Biochemist: The target is a DNA-deoxyinosine glycosylase from Euryarchaeota: MISNSPGTPREYGLPPLAGEAPQVLILGSFPSKMSIQRQQYYANPHNQFWRIMADLLNNGDVGDIPSLSRLLTDHHIALWDVIASRRYQNGSMDRDITEPVFNDIPAFLAEHPTIRSIGTNGGTAWVSFQRLVRCTPQVPALLCRRLPSTSPAYASCRYEQKLAQWRMFLEGSTEEPSAAAHR

The starting nanobody, numbered sequentially along its chain, is: QVQLVESGGGLAKPGGSLRLSCVATGTFSKILLMGWYRQAPGKDRELVAEIDNLNTIGYADSVKGRFTISRDDAKNAVYLQMSDLKSEDTAVYYCNILIQQRYSGRRPAENYWGQGTRVTVSS

Modelled complex:
């Protein structure tokens, strides 16, 4: 039940999805209600994330989310979100109340030193991640890339253009970044 | 397991001060958010103050300028210094902590509540 009081209940996101020795971390902003209810990343069937992953990793065979999740982690790709928790927004009465609360991504990166690159799924995730980095200067200098959102609400980019950008990121992330103009 | 121990409540006169303390004990990787809520008789529980793991602080408008939240990471403690107390501040005050567990693996960050400490402001 959503309350109109300043103490509106908080939503809580998903834990990270990671296998052994992840090389790439993909960050969303915060999971959809369907994803939280199902405890599955990108559970909305209109979200293009899993179609893109299937095209890149499984010859276009979408299958089911649990199987693709295992394939993704077997390819050393980890998933998480920038935001750990946020309040339901039903009114704007508490201007100074802390929101959102970020996941401890710096600790995750320290625990997984094999991660060499970070891609954000969409602009909201990018902005949130930039805010986290500015507040936590110990985050390593990694290749960070803003990727076109897989959300069905992002219609300005055609699927093939999204797929090409996601492919470029994932293929570039498996190369040694020392050969590029890395910052 | 995680336990929260609150202390520092009691009786105060208008204009007085009290300091609430909450100490978290147990096994956890990181405290992401620490805060204080309060509930007056017949009213909904409301946020008073909170501080996150990036030291961003928020206050309810009703207490801004009078209350100060702080944390001591070495003790896993959060404090609420209450000054210039008013009768409207009478409530049970609850500590709330959002924790990211070391051993959860596939569990989201978890929310914990203290048992509450009563604050009464009366002349």
């Amino acid at each position: 039940m959503i309350s109109n009081s300043p103490g509106t209940p908080r939503e809580y996101g998903l834990p990270p999805l990671a296998g052994e020795a992840p090389q790439v971390l993909i960050l969303g902003s915060f999971p959809s209600k369907m994803s939280i209810q199902r405890q599955q990343y990108y559970a909305n069937p209109h979200n293009q994330f899993w179609r893109i992953m299937a095209d890149l990793l499984n010859n276009g065979d979408v299958g089911d989310i649990p199987s693709l999740s295992r394939l993704l982690t077997d390819h050393h790709i980890a998933l998480w979100d920038v935001i750990a928790s946020r309040r339901y927004q039903n009114g704007s009465m508490d201007r100074d109340i802390t929101e959102p609360v970020f996941n401890d991504i710096p600790a995750f990166l320290a625990e997984h030193p094999t991660i060499r690159s970070i891609g954000t799924n969409g602009g909201t995730a990018w902005v949130s991640f930039q805010r986290l980095v500015r507040c936590t200067p110990q985050v390593p200098a990694l290749l960070c890339r803003r990727l076109p959102s897989t959300s069905p609400a992002y219609a300005s980019c055609r699927y093939e253009q999204k797929l090409a950008q996601w492919r470029m990121f994932l293929e570039g992330s498996t190369e040694e970044p020392s050969a590029a103009a890395h910052r | 397991q995680v336990q929260l121990v609150e202390s520092g409540g009691g009786l105060a006169k208008p204009g007085g001060s009290l300091r609430l303390s909450c100490v978290a004990t147990g096994t956890f990787s990181k405290i992401l958010l620490m805060g204080w809520y309060r509930q007056a008789p017949g009213k909904d529980r409301e946020l008073v103050a909170e501080i996150d793991n990036l030291n961003t602080i928020g206050y309810a408008d009703s207490v801004k300028g009078r209350f100060t939240i702080s944390r001591d990471d070495a003790k896993n403690a959060v404090y609420l210094q209450m000054s210039d107390l008013k009768s409207e501040d009478t409530a049970v005050y609850y500590c709330n902590i959002l924790i990211q567990q070391r051993y959860s693996g596939r569990r989201p960050a978890e929310n914990y509540w203290g048992q509450g400490t009563r604050v009464t402001v009366s002349s």

Structural biologist: Every structure and binding effect here is predicted by computation, not measured.

Biochemist: Evaluate L32R+L98I+P108L: better binder, worse binder, or equivalent?

Structural biologist: A far worse binder, by prediction, with no reliable pose. In the starting design, CDR1's L32 rests on target V101 and CDR3's L98 on target Y12, while binder P108 only grazes the surface. A charged arginine may suit the valine poorly, but the edits can't be separated.

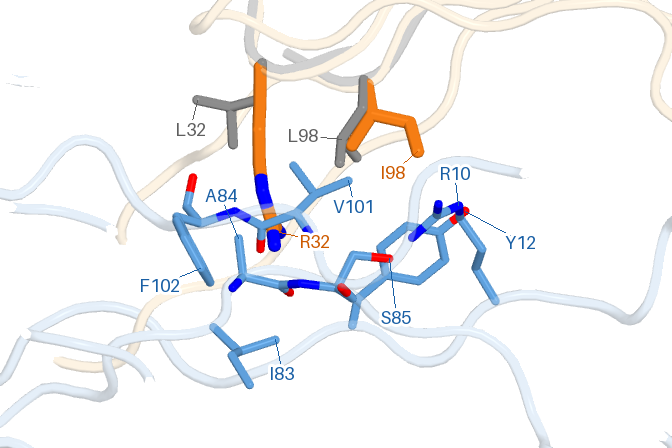
L98I and L32R overlaid on the parent's pose near target Y12 and V101, with old side chains gray, new ones orange and target residues blue. These views use one predicted model apiece and draw its polar contacts as dashes; only those that persist from model to model count as bonds in the text.

Biochemist: Is E50R+L54G+L98I favourable or unfavourable?

Structural biologist: Predicted to be strongly unfavourable; no dependable complex emerges. In the parent, the best design so far, CDR2's E50 forms salt bridges with target R10 and R87, and its L54 lies against target F102 and C135. Charge reversal and a lost hydrophobic side chain are both plausible causes, and L98I remains a suspect.

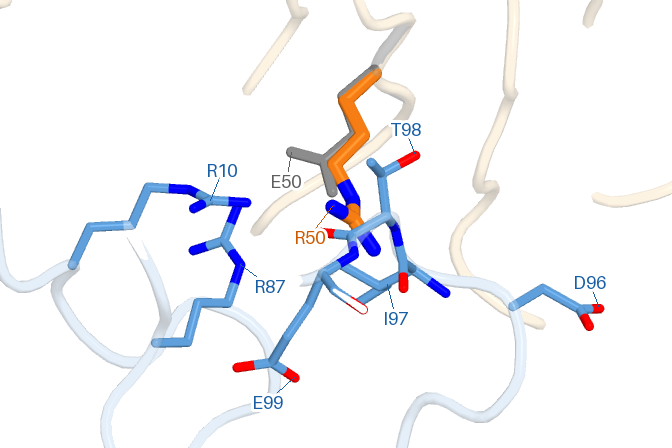
E50R overlaid on the parent's pose near target R10 and R87.

Biochemist: What's K30S likely to do to binding?

Structural biologist: It's expected to enhance it, so this becomes the parent. CDR1's lysine only leans on target D104, whereas serine also hydrogen-bonds to it. The short hydroxyl seems better placed for that aspartate than a long, flexible amine. Binder R102 also gains a salt bridge with target E111.

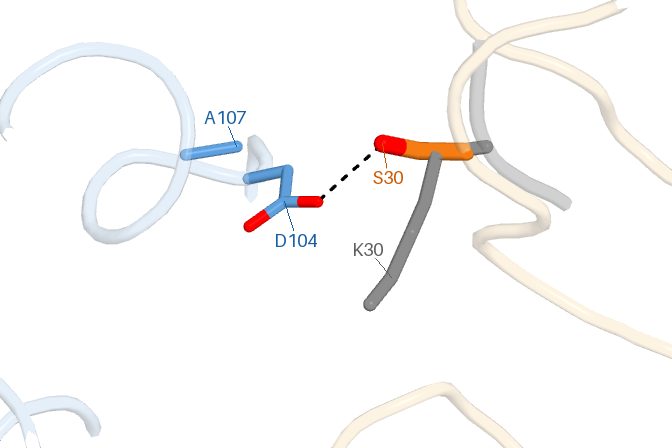
K30S beside target D104 and A107.

Biochemist: How would you characterise the impact of Y59W+Q100K on the bound state?

Structural biologist: The modelled bound state is severely destabilised, leaving no trustworthy pose. CDR2's Y59 is peripheral, but CDR3's Q100 sits against target W80 and hydrogen-bonds to target N103 and the D104 backbone. Lysine can't both donate and accept as an amide does, which may matter, though the tryptophan could contribute.

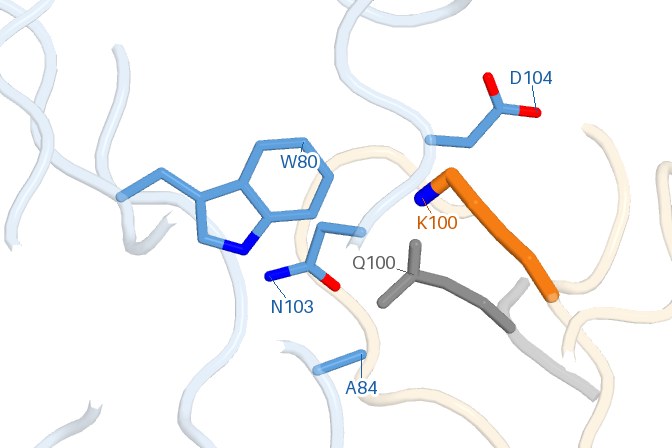
Q100K among target W80, N103 and D104.

Biochemist: L54N+G58V: keep or toss, binding-wise?

Structural biologist: Toss; predicted binding worsens. Binder L54 nestles among target F102, L132 and C135, while asparagine only brushes F102, probably being too polar for that patch. The new CDR2 valine reaches target E99, but the pose shifts, and the nanobody loses Q100's hydrogen bonds and R102's salt bridge. Either edit could be responsible.

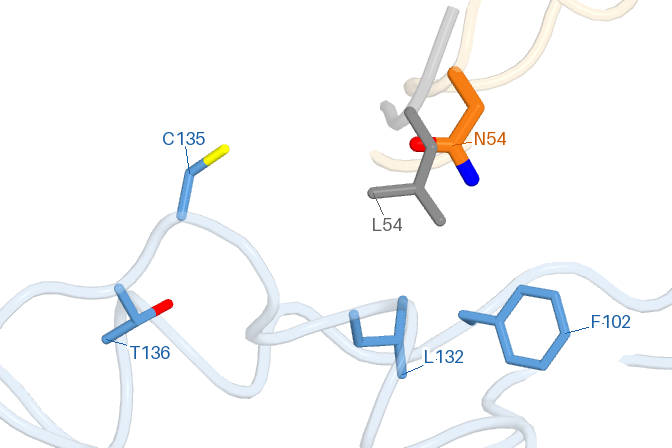
L54N near target F102, L132 and C135.

Biochemist: How does E50I+I57R+G105M compare with the parent?

Structural biologist: It's expected to bind much worse, and can't be placed with confidence. Isoleucine can't reproduce binder E50's salt bridges or its hydrogen bonds to target T98. That's a plausible cause, since binder I57 and G105 hardly meet the target, but their replacements may also interfere.

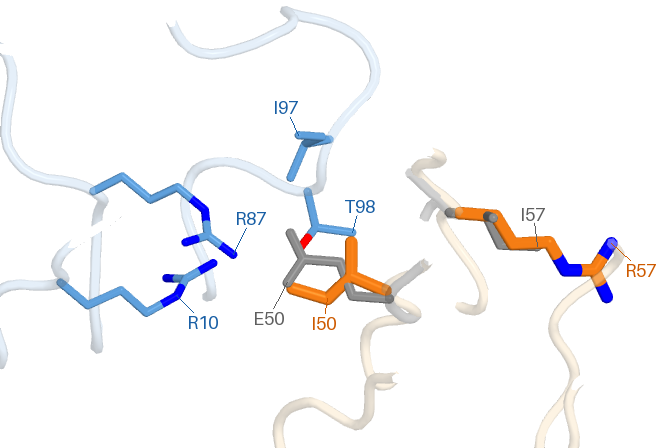
E50I and I57R overlaid on the parent's pose near target R10, R87 and T98.

Biochemist: Would you call L32F favourable or unfavourable?

Structural biologist: Highly unfavourable in the prediction, with no convincing pose. In this parent, binder L32 only skims target A84, V101, F102 and D104, so lost contacts hardly explain it. I infer that there's too little room for a rigid ring.

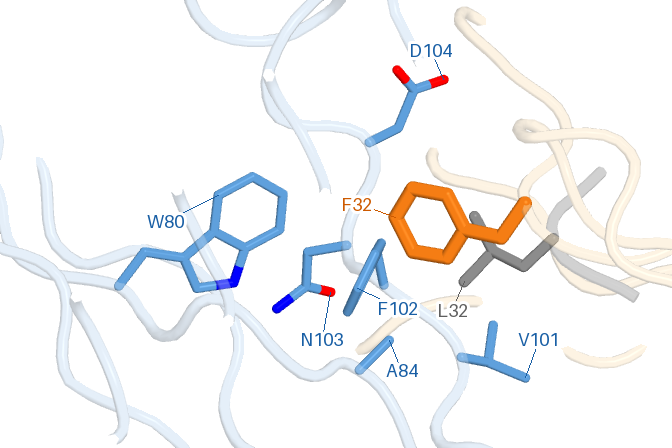
L32F near target A84, V101, F102 and D104.

Biochemist: What should L32Y+G58N+Y103S do to binding?

Structural biologist: Diminish it sharply, by prediction; again the pose is unresolved. All three original binder residues, including Y103 in CDR3, touch the target only lightly. Tyrosine may crowd position 32 as phenylalanine seems to, although this trial doesn't isolate it.

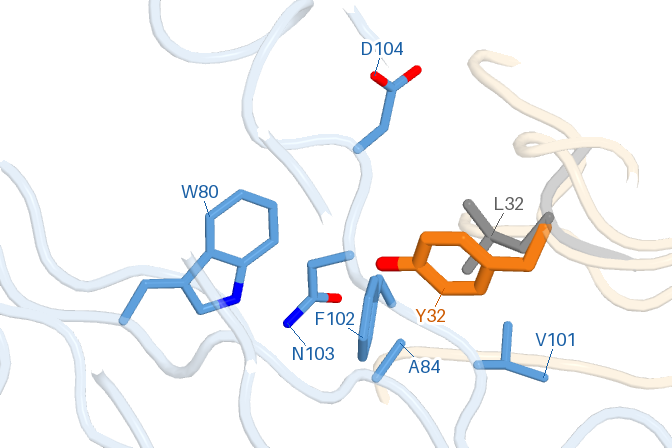
L32Y overlaid on the parent's pose near target V101, F102 and D104.

Biochemist: How does S29F+R107L+A109V affect the bound state?

Structural biologist: It's predicted to be stabilised, and all three edits carry forward. The old side chains make little or no contact. Now CDR1's F29 lies on target helix residues A107, F108 and E111. In CDR3, L107 meets target P16, W80 and F108, and V109 meets target Y12.

Covering these largely hydrophobic surfaces probably helps, though no edit earns the credit alone. Binder N53 also gains a hydrogen bond to the target's F102 backbone, while binder E50 loses its bridge to target R10.

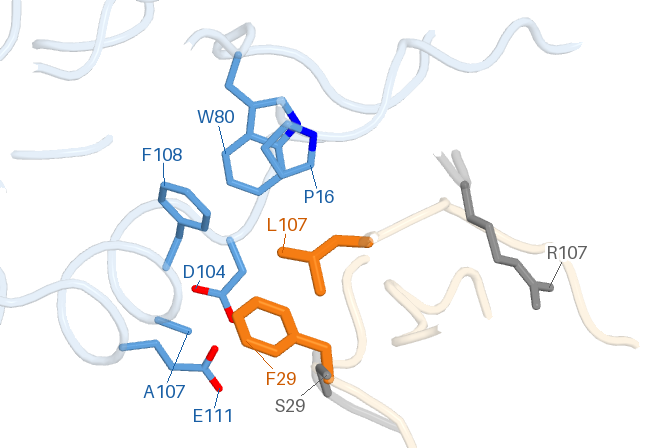
R107L and S29F near target P16, W80 and F108, with the old binder overlaid on the new pose.

Biochemist: Keep or toss Q100N?

Structural biologist: Either; predicted binding is about the same, so the parent stays. The shorter amide preserves the contact with target W80 and the hydrogen bonds to target N103 and the D104 backbone. That suggests the amide matters more than its reach. Binder T56 loses a hydrogen bond to target R131, with no evident net cost.

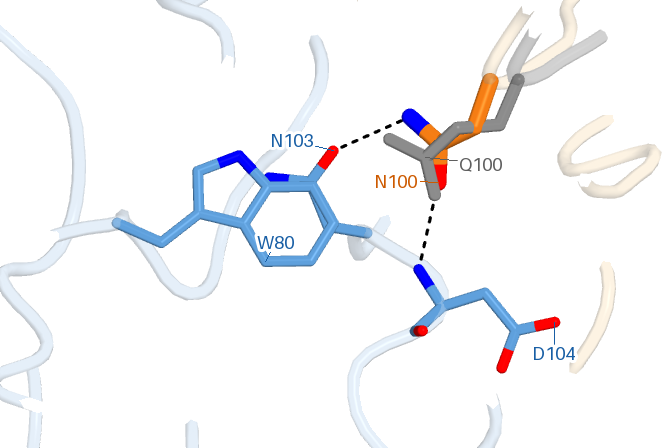
Q100N beside target W80, N103 and D104.

Biochemist: Evaluate G58K+N111E: better, worse, or equivalent?

Structural biologist: A better binder, as modelled, and the new parent. Neither original residue engages the target firmly. Now CDR2's K58 forms a salt bridge with target E99, and CDR3's E111 forms one with target R10. The pose shifts: binder L54 adds contact with target R131, binder F29 leaves target A107 and E111, and binder E50 releases target R87. The new charge pairs plausibly outweigh those losses.

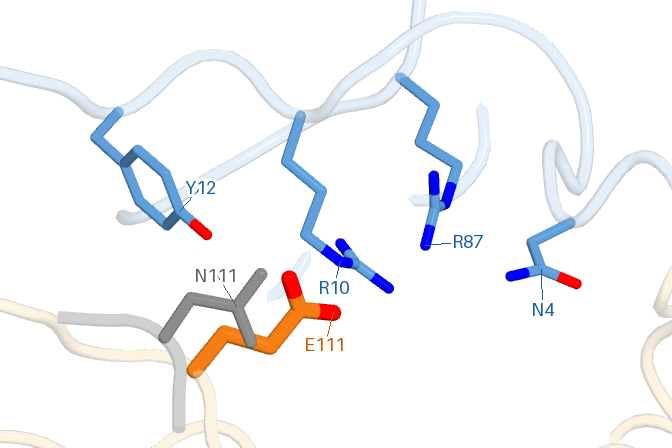
N111E near target R10, Y12 and R87.

Biochemist: Does L54Y+N55G+P108V look favourable or unfavourable?

Structural biologist: Unfavourable, the prediction says. Tyrosine keeps leucine's contacts with target F102, L132 and C135, trades R131 for P106, and hydrogen-bonds to the target backbone at N103 and I105. Binder positions 55 and 108 make no lasting contact before or after. But the pose moves, breaking the nanobody's N53 and T56 hydrogen bonds and its K58 salt bridge. The ring may win its contacts at its neighbours' expense.

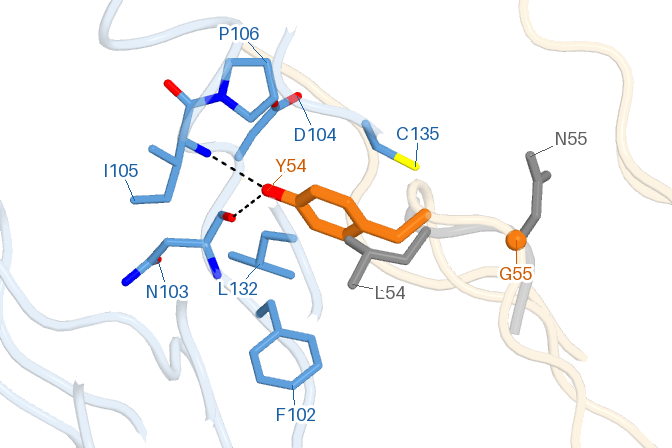
L54Y and N55G near target F102, N103, I105 and P106.

Biochemist: What's the likely effect of L54F?

Structural biologist: Binding is predicted to weaken. Phenylalanine still lies against target F102, L132 and C135, but gives up R131. Binder N53 and T56 again lose their hydrogen bonds, and binder L98 comes off target Y12. As this edit stands alone, it suggests that shape matters here as well as hydrophobicity.

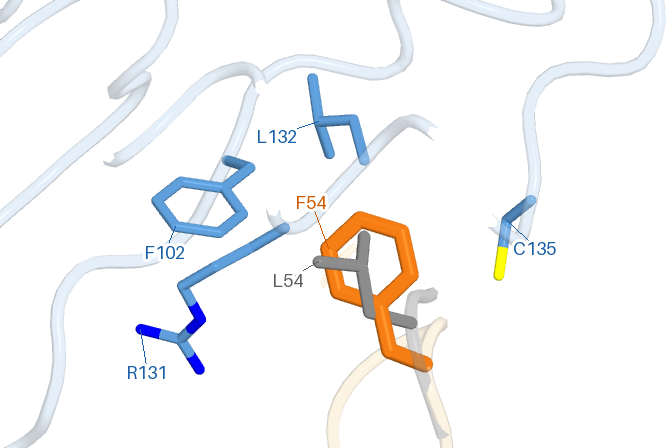
L54F among target F102, R131, L132 and C135.

Biochemist: And the impact of L54Y+T56S+Q100N on the bound state?

Structural biologist: The computed bound state is destabilised. Tyrosine again bonds to the target backbone, while the pose shifts and binder N53 loses its bond. Serine fails to hold target R131 as threonine does. Binder N100 keeps target W80 and N103 but misses the D104 backbone, so an edit tolerated alone behaves differently in company.

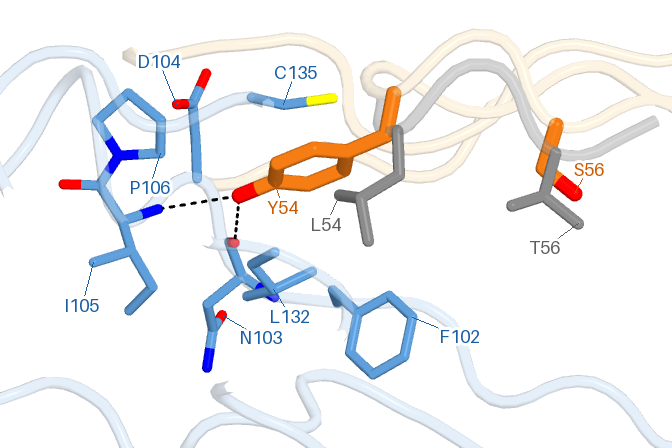
L54Y and T56S near target F102, N103, I105 and L132.

Biochemist: L54Y+T56S: keep or toss?

Structural biologist: Toss; binding is expected to worsen even with binder Q100 retained. Tyrosine bonds to the target's N103 backbone, but the pose shifts and the hydrogen bonds from binder positions 53 and 56 disappear. Every aromatic tried at 54 costs both bonds, which points to the ring without clearing the serine.

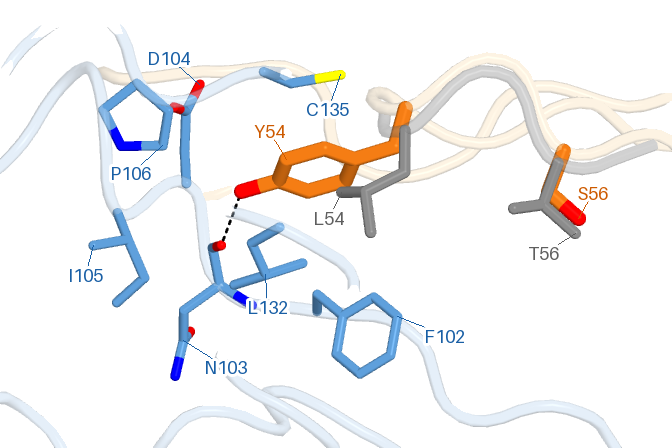
L54Y and T56S near target F102, N103, P106 and L132.

Biochemist: Which design comes out best overall?

Structural biologist: The one carrying S29F+K30S+G58K+R107L+A109V+N111E. It has a confidently modelled interface and is predicted to bind far better than the start: QVQLVESGGGLAKPGGSLRLSCVATGTFFSILLMGWYRQAPGKDRELVAEIDNLNTIKYADSVKGRFTISRDDAKNAVYLQMSDLKSEDTAVYYCNILIQQRYSGRLPVEEYWGQGTRVTVSS

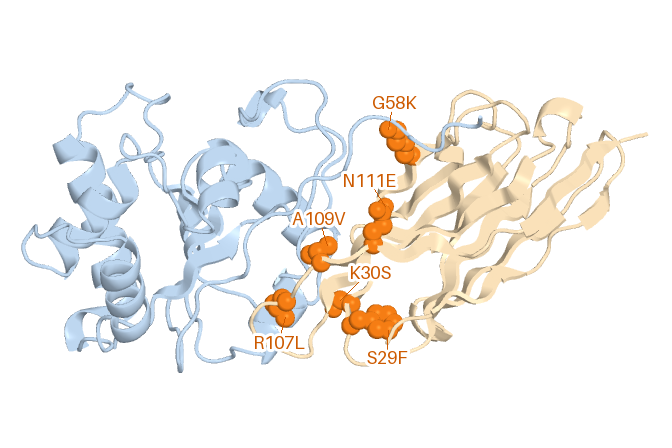
The whole final complex, with the target pale blue, the binder pale orange and side chains that differ from the start as orange spheres.

Biochemist: What does this target want from a binder?

Structural biologist: The predictions favour well-fitted aliphatic side chains: leucine at binder position 54 against target F102, L132 and C135, leucines at 32 and 98 around target V101, leucine at 107 on target P16, W80 and F108, and valine at 109 on target Y12. Phenylalanine at 29 arrives in an improving combination, but its own contribution is uncertain.

They also favour serine at binder position 30 for target D104, an amide at 100 for target N103 and the D104 backbone, and asparagine at 53 for the target's F102 backbone. Charges should be complementary: binder K58 with target E99, binder R102 with target E111, and binder E111 with target R10.

They argue against aromatic rings at binder positions 32 and 54. On weaker evidence from combined edits, they also discourage arginine at 32, glycine or asparagine at 54, isoleucine at 98, lysine at 100, and replacing the glutamate at 50.